# A helical minibinder against an N-terminal E2 ubiquitin-conjugating enzyme

The binder covers a surface of the N-terminal E2 ubiquitin-conjugating enzyme made of a short helical segment and nearby loops, where aromatic, acidic and basic side chains lie close together. All structures and outcomes here are computational: a predicted interface score, rather than an experiment, decides each comparison.

Target sequence: MAGLSPSERRLQKELMSLMKEPPPGVEVDFDLAEQNLLHWIINMEGAAGTLYEGERFQLQFKFSNKYPFDSPEVTFVGNNIPVHPHIYSNGHICLSILTDDWSPALSVQSVCLSIVSMLSSCKEKQRPPDNAFYVKTCNKNPKKTKWWYHDDSV

Starting binder, 94 residues: MEEVRRRLERLKRALEEAREFGGEEFEMLERKHRNIKEDAEDFEERLENAEGMSEASKERIRRIAEPRLEDRLESLAYQLSRFRERSEERRRRQ

Co-folded model of the target and the binder:
Amino acid sequence: MAGLSPSERRLQKELMSLMKEPPPGVEVDFDLAEQNLLHWIINMEGAAGTLYEGERFQLQFKFSNKYPFDSPEVTFVGNNIPVHPHIYSNGHICLSILTDDWSPALSVQSVCLSIVSMLSSCKEKQRPPDNAFYVKTCNKNPKKTKWWYHDDSV
Amino acid sequence: MEEVRRRLERLKRALEEAREFGGEEFEMLERKHRNIKEDAEDFEERLENAEGMSEASKERIRRIAEPRLEDRLESLAYQLSRFRERSEERRRRQ
């Protein structure tokens, strides 16, 4: 009876595209996404030759009914949250395209590729230096996790 | 945080001087300035409300956060400078 909203129609197209041509190491849980287009679980595997080779992670994507004009809410979930200078131990991700630099021209695929790239470029596994402070004081809404340049080597 | 506040104010004035050019790029630059300002205010609020944190610990966190904010402000300043240069060149050609 009720048809798909504009956001859901856009997400359905993105889902089908990702099923047909997934980025390497990226696998959408199709059954969960089909049951609720506004809430996806995406499995991501660390690329060969990177510090994350052989590791598997889960991402949770939540979408508002204004997507793609609102950015997706994206966090790592589950028991294996990657250790990275831009990933907090609660799964929150410091990535500019999720906040300041989001554009309706971007997509779930764009976000996944950016996260794979962020993981693949990591030279040393460590938490952000402000991890304890952030986790203790953070806003529960991950969209408020801003991109923070970190230029200090540990 | 005094340096961050000073740079935010300087960029606010530079944005006002560039407002006459307008357009989508100007609005994007204005939004980025607003985002950095809000993030700085949020950071200060979270730091002020952190229970049991010593002044030494607060200073350590500031030394982590302030360079990140300054880097974003430097990037914005460069982008605004480039926007003004392109906009002024366009005006001269008209």
């Amino acid at each position: 009876m009720a048809g798909l909203s504009p956001s859901e129609r856009r997400l359905q197209k993105e889902l089908m595209s990702l099923m047909k041509e997934p980025p390497p190491g990226v696998e959408v849980d199709f059954d969960l996404a089909e049951q609720n287009l506004l809430h996806w679980i995406i499995n991501m595997e660390g690329a060969a030759g990177t510090l994350y080779e052989g590791e598997r992670f889960q991402l949770q994507f939540k979408f508002s009914n204004k997507y793609p004009f609102d950015s997706p809410e994206v966090t790592f979930v589950g028991n294996n949250i990657p250790v990275h200078p831009h990933i907090y131990s609660n799964g929150h991700i410091c990535l500019s395209i999720l906040t300041d630099d989001w554009s309706p021209a971007l997509s779930v695929q764009s976000v996944c590729l950016s996260i794979v790239s962020m993981l693949s470029s990591c030279k040393e596994k460590q938490r952000p230096p402000d991890n304890a402070f952030y986790v203790k004081t953070c806003n529960k809404n991950p969209k408020k996790t801003k991109w923070w340049y970190h230029d200090d080597s540990v | 945080m005094e340096e961050v506040r000073r740079r935010l104010e300087r960029l606010k004035r530079a944005l006002e001087e560039a407002r006459e050019f307008g357009g989508e790029e100007f609005e994007m630059l204005e939004r980025k300035h607003r985002n950095i300002k809000e993030d700085a205010e949020d950071f200060e609020e979270r730091l002020e409300n952190a229970e049991g944190m010593s002044e030494a610990s607060k200073e350590r966190i500031r030394r982590i956060a302030e360079p990140r904010l300054e880097d974003r402000l430097e990037s914005l300043a460069y982008q605004l400078s480039r926007f003004r240069e392109r906009s002024e060149e366009r005006r001269r050609r008209q």

The binder initially engages through helices 2 and 3. Its F43, R46, L47, M53 and I61 gather around target F133, while K32, R68 and R72 form salt bridges with target D101, D130 and D100, respectively. Each mutant is made from the running best, at first the starting design, and compared with it.

## 1. L69Q

With L69Q in helix 3, the modelled interface deteriorates. Leucine rests against target W148, whereas glutamine finds no stable partner and the binder shifts. A polar amide may be a poor replacement for a hydrophobic side chain here.

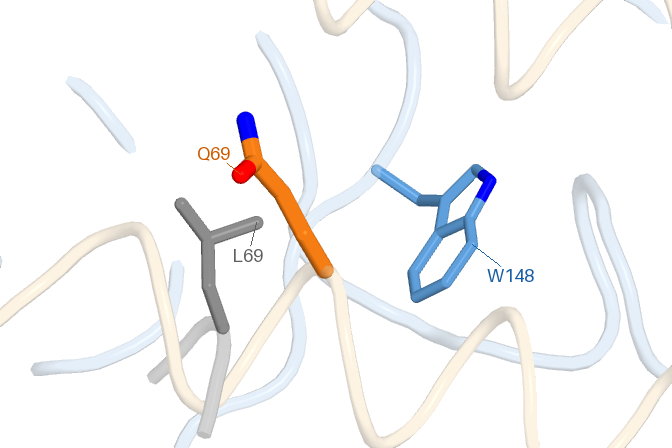
L69Q beside target W148, with the old side chain gray, the new one orange and target residues blue. Here and below, any dashes link polar atoms that lie close in one sampled model; some don't hold up in repeat predictions, and the text doesn't count them.

## 2. R46Y

R46Y, in helix 2, gives a far poorer predicted binder. Arginine lies against target F133 and T137 and hydrogen-bonds to T137; with tyrosine, the binder cannot be placed reliably. A rigid ring probably cannot reproduce arginine's combination of a flexible stem and a hydrogen-bonding tip.

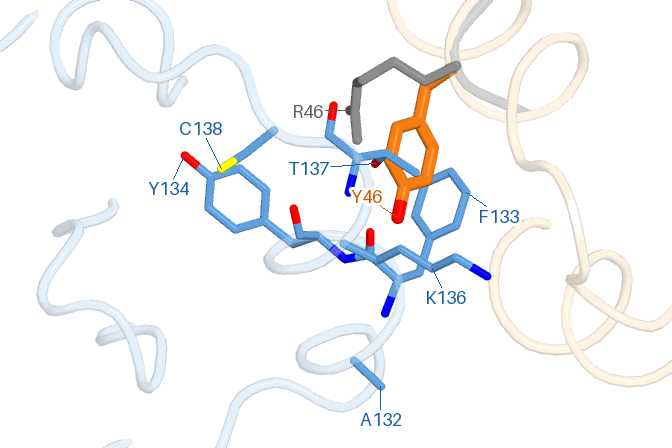
R46Y laid onto the earlier pose, near target F133, T137 and C138.

## 3. L47H

L47H brings a large predicted loss. This helix 2 leucine belongs to the cluster around target F133, and the histidine mutant has no trustworthy docking arrangement. A polar ring plausibly fits badly where a branched hydrocarbon meets the target's phenylalanine.

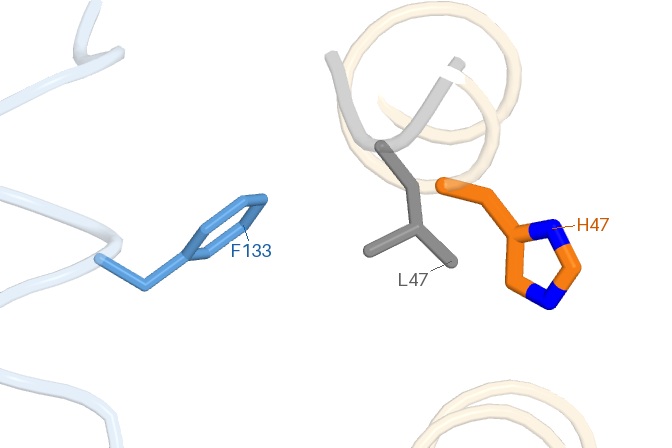
L47H next to target F133.

## 4. L69F

L69F leaves the score essentially unchanged. As with glutamine, the contact with target W148 disappears and the binder moves, so losing that contact cannot alone explain mutant 1. Hydrophobic character at position 69 may matter more than touching W148. The starting design remains the running best.

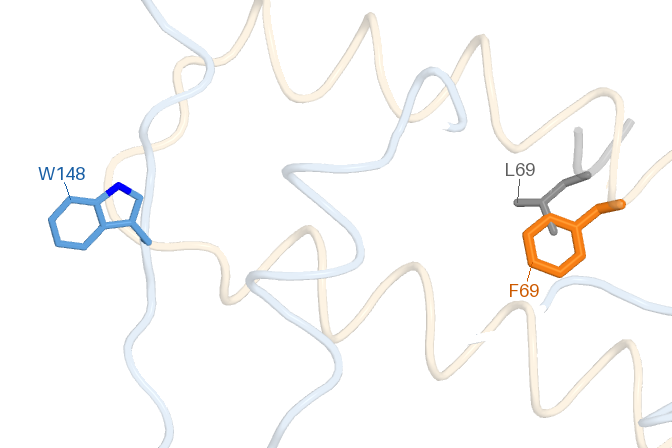
L69F with target W148.

## 5. L47F/I64L/L69N

The triple mutant L47F/I64L/L69N is far inferior by the score, and its placement is uncertain. The original binder residues touch three parts of the target: L47 meets F133, I64 meets P129 and D130, and L69 meets W148. Extra bulk, altered branching or new polarity could each contribute, but their effects cannot be separated.

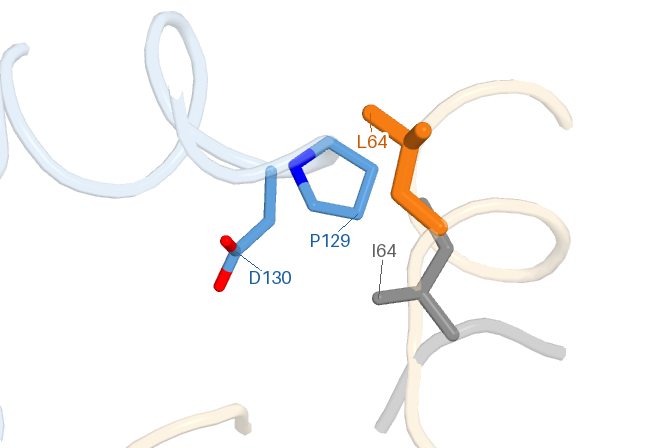
I64L laid onto the earlier pose, beside target P129 and D130.

## 6. E45F

With E45F in helix 2, the modelled interface improves. Glutamate has no consistent target contact, but phenylalanine settles against target K140, N141 and P142, where proline and the lysine stem offer nonpolar surface to a ring.

The binder also repositions. Its D39 gains a salt bridge to target K144, and its D42 hydrogen-bonds to target N141 and leans on K144. The benefit may therefore extend beyond the ring itself. This mutant becomes the running best.

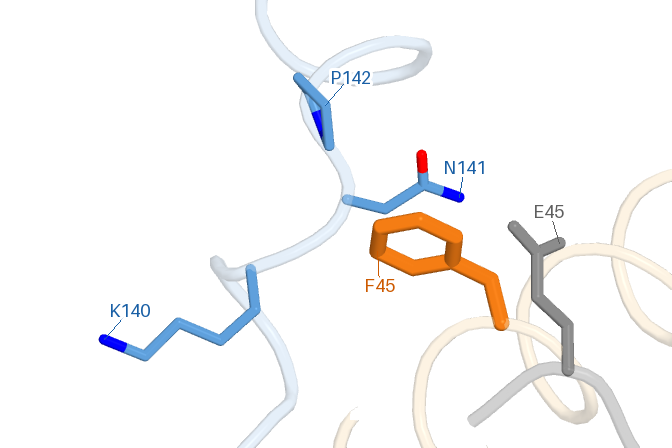
E45F against target K140, N141 and P142.

## 7. N35M

N35M yields a better predicted binder. In helix 2, N35 starts out hydrogen-bonded to target D100 but has no lasting contact in the shifted running best. Methionine reaches target T99 and D100, and binder K32 adds packing against D100. A longer, flexible nonpolar side chain seems to suit this loop surface. The running best now carries N35M/E45F.

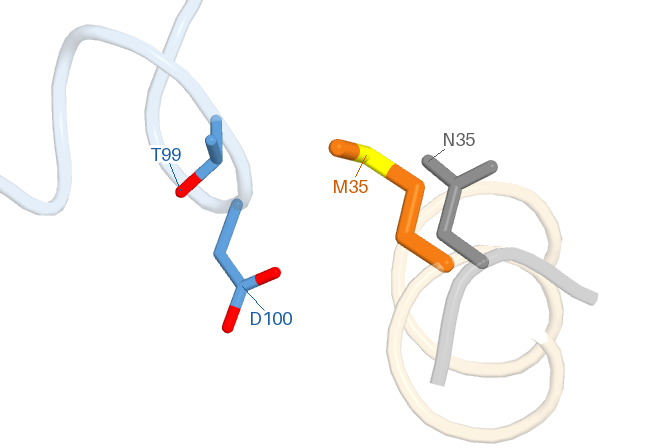
N35M beside target T99 and D100.

## 8. F45Q

F45Q produces a predicted loss. Glutamine keeps none of the ring's contacts with target K140, N141 and P142, and binder D39 and D42 both lose touch with target K144. This suggests that the ring helps hold neighboring interactions in place, and that simply removing the original glutamate's charge is insufficient.

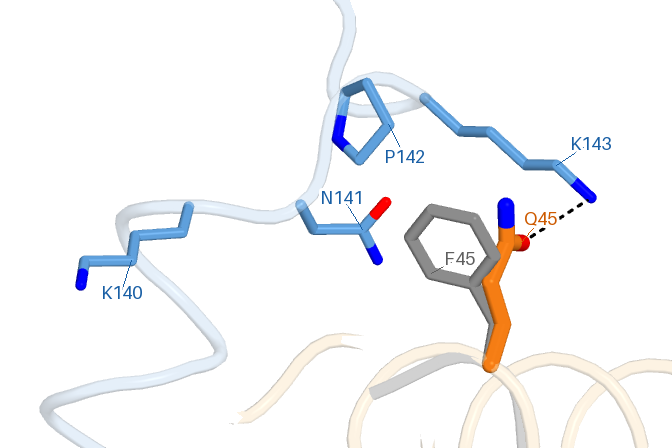
F45Q near target K140, N141, P142 and K143.

## 9. M35N/E38R/A50M

The modelled interface deteriorates sharply with M35N/E38R/A50M, leaving no dependable pose. In the running best, M35 lies on target T99 and D100, E38 grazes target K144, and the loop residue A50 just reaches target F133. Arginine could repel K144, and methionine could crowd F133. Asparagine at 35 is compatible with docking in earlier designs, but no single substitution can be blamed.

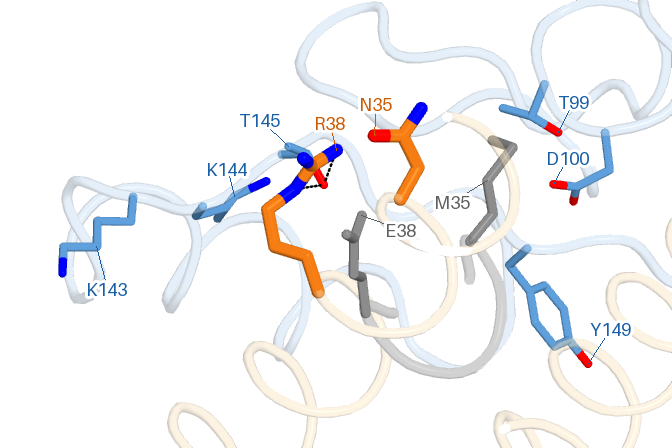
M35N and E38R, with target residues including T99, D100 and K144.

## 10. F45E

Reverting position 45 with F45E is inferior by the score. Glutamate hydrogen-bonds to target N141, and as the binder shifts, its D42 forms a salt bridge with target K144. These polar interactions apparently do not repay the lost ring packing on target K140, N141 and P142. Phenylalanine stays.

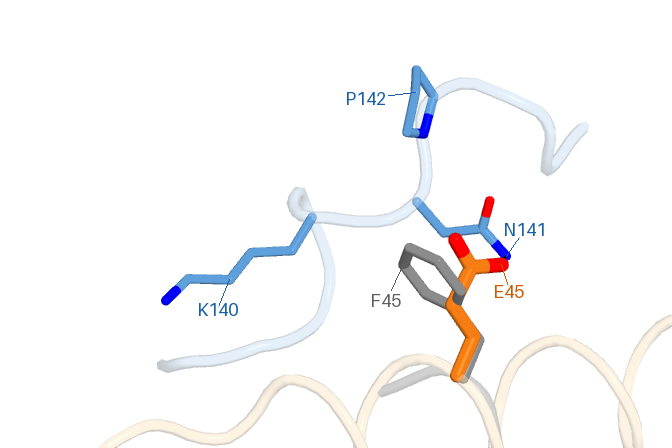
F45E alongside target K140, N141 and P142.

## 11. D42N

D42N causes a large predicted loss. In helix 2, aspartate hydrogen-bonds to target N141 and sits against K144; the asparagine mutant cannot be docked with confidence. The two side chains are nearly the same size, so the likely cause is losing the negative charge beside the lysine, or exchanging a hydrogen-bond acceptor for a donor.

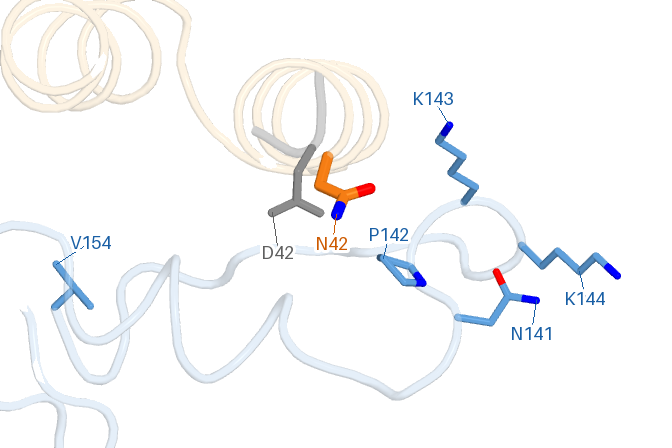
D42N near target N141, P142 and K144.

## 12. R46Y

R46Y, now on the N35M/E45F background, is again a far poorer predicted binder. Arginine here touches target C138 as well as F133 and T137, and retains its hydrogen bond to T137. Tyrosine again leaves the pose unresolved, so the contacts gained elsewhere do not appear to make this arginine dispensable.

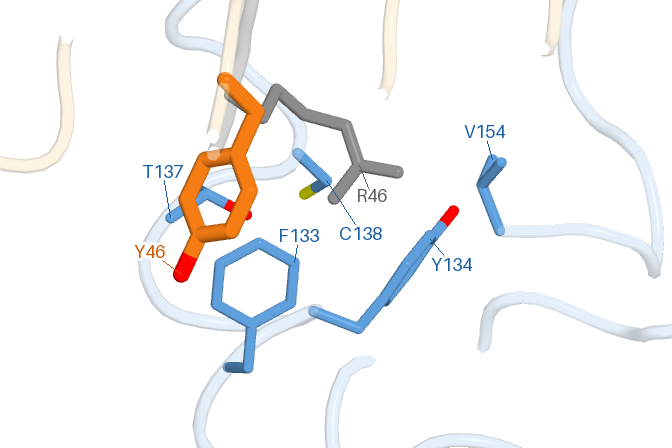
R46Y laid onto the earlier pose, near target F133, T137 and C138.

## 13. D39Y

D39Y is far inferior by the score. Helix 2 loses its salt bridge to target K144, and in a shifted pose the tyrosine meets target W147 and D151, hydrogen-bonding to the latter. Binder E51 also gains a backbone hydrogen bond with target K136. These new contacts seem a poor exchange for the charge pair and the previous positioning.

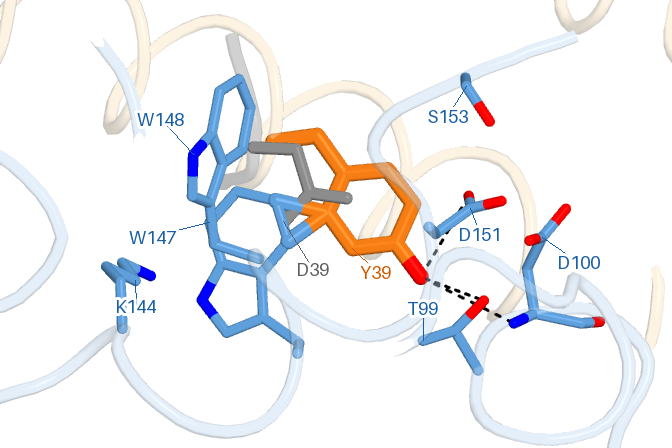
D39Y among target residues including K144, W147 and D151.

## 14. M28W/M53F/A65N

M28W/M53F/A65N delivers a predicted gain. In helix 2, M28 has no regular partner, and tryptophan only brushes target D100, D101 and W102. In the loop, M53 touches target F133, while phenylalanine covers both F133 and K136. In helix 3, asparagine adds a hydrogen bond to target D130 where alanine has no steady contact.

Binder A50 also closes onto target F133, and E51 gains a backbone hydrogen bond with target K136. Aromatic packing and the added polar contacts are plausible contributors, though none is tested alone. All three substitutions join the running best.

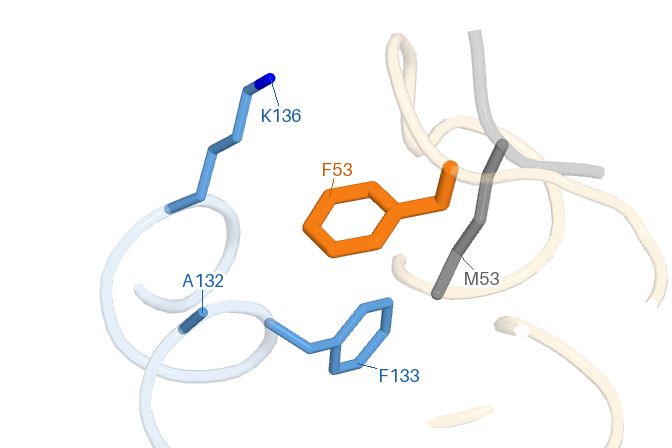
M53F beside target A132, F133 and K136.

## 15. S75R

S75R makes little difference to the score. Serine in helix 3 has no persistent contact, whereas arginine forms a salt bridge with target D101. The binder moves and its W28 meets target P104, but its K32 loses the bridge to D101. One charge pair seems merely to replace another, and S75 is retained.

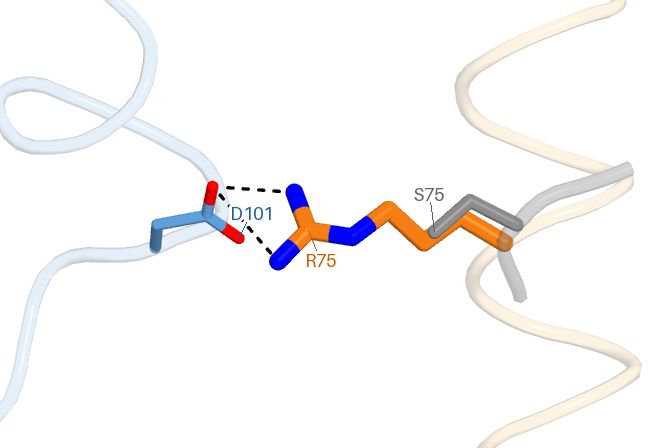
S75R with target D101.

## 16. I36Y

With I36Y, the modelled interface deteriorates greatly. This helix 2 isoleucine only skims target D100, and tyrosine makes no steady contact. As the binder shifts, it loses the K32 bridge to target D101, M35 packing on target T99 and R46 packing on target C138. The bulky ring may disturb how the helix sits, although its own contacts do not show how.

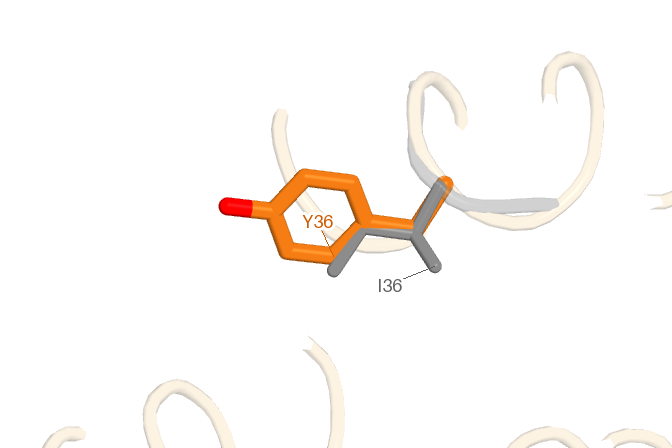
I36Y with the old binder laid onto the new pose, and no target residue close enough to be drawn.

## 17. E38D/F43V/I61V

E38D/F43V/I61V gives a poorer predicted binder. Either acid at position 38 only grazes target K144. Valine at 43 gives up phenylalanine's contact with target F133, and valine at 61 keeps F133 but loses target D130. Binder F53 gains target A132, while R46 loses target C138. Smaller side chains probably loosen the cluster around F133, though each one's share is unknown.

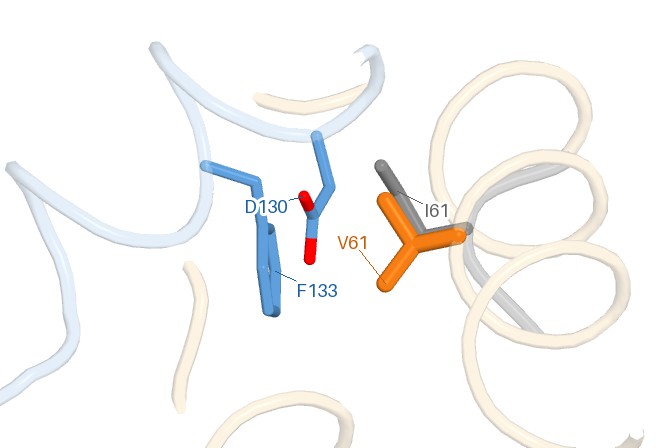
I61V near target D130 and F133.

## 18. A50Y/R60I/I61V

A50Y/R60I/I61V results in a predicted loss. Tyrosine at 50 trades alanine's contact with target F133 for K136 and T137. In helix 3, isoleucine cannot supply R60's hydrogen bond to the backbone of target P129, and V61 again loses target D130.

Binder F53 gains target A132, but R46 loses target C138 and E51 loses its backbone bond with target K136. Both losing mutants with I61V make that substitution suspect, yet neither isolates it.

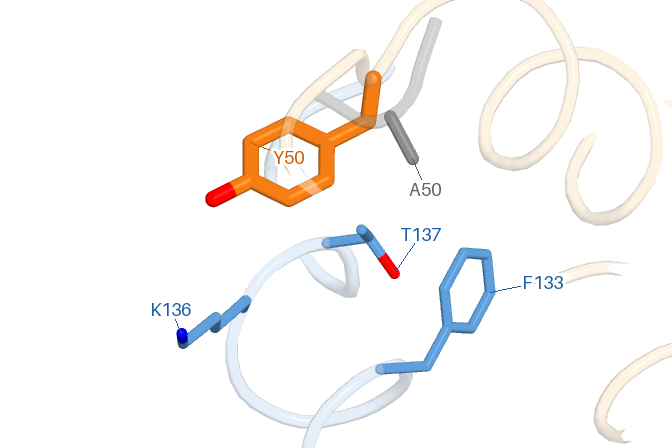
A50Y beside target F133, K136 and T137.

## The best design

The overall best is mutant 14, carrying M28W/N35M/E45F/M53F/A65N. It is far superior to the start by the score, and its interface is predicted with confidence.

Final sequence: MEEVRRRLERLKRALEEAREFGGEEFEWLERKHRMIKEDAEDFEFRLENAEGFSEASKERIRRINEPRLEDRLESLAYQLSRFRERSEERRRRQ

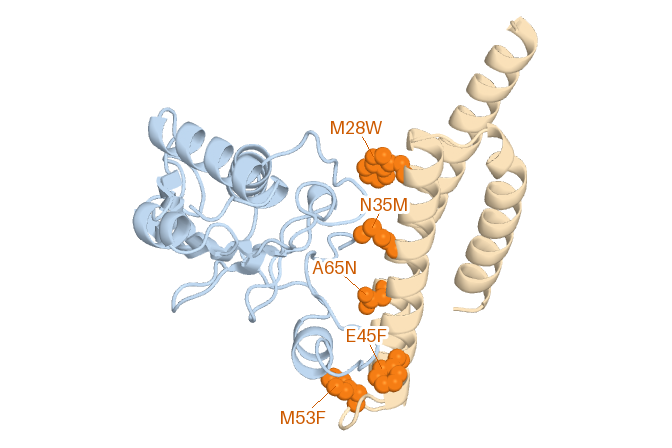
The final complex, with the target pale blue, the binder pale orange and side chains that differ from the start as orange spheres.

## What this target wants from a binder

The predictions favor close nonpolar packing around target F133, supplied by binder F43, L47, A50, F53 and I61. Binder R46 adds a long stem and a hydrogen bond to target T137. Single substitutions support keeping R46 and L47, while evidence for the others comes from combined changes.

At the target's N141–K144 loop, the models prefer an aromatic ring at binder position 45 and aspartates at 39 and 42. Near target T99, they favor methionine over asparagine at 35. The acidic target residues meet positive partners: binder K32 pairs with D101, R72 with D100 and R68 with D130. Binder N65 also hydrogen-bonds to target D130, and R60 to the P129 backbone.

The predictions argue against tyrosine at binder positions 36, 39 and 46, histidine at 47, asparagine at 42, glutamine at 69, and glutamine or glutamate at 45. More tentatively, they discourage shrinking the side chains around target F133. New contacts appear most useful when the surrounding interactions survive.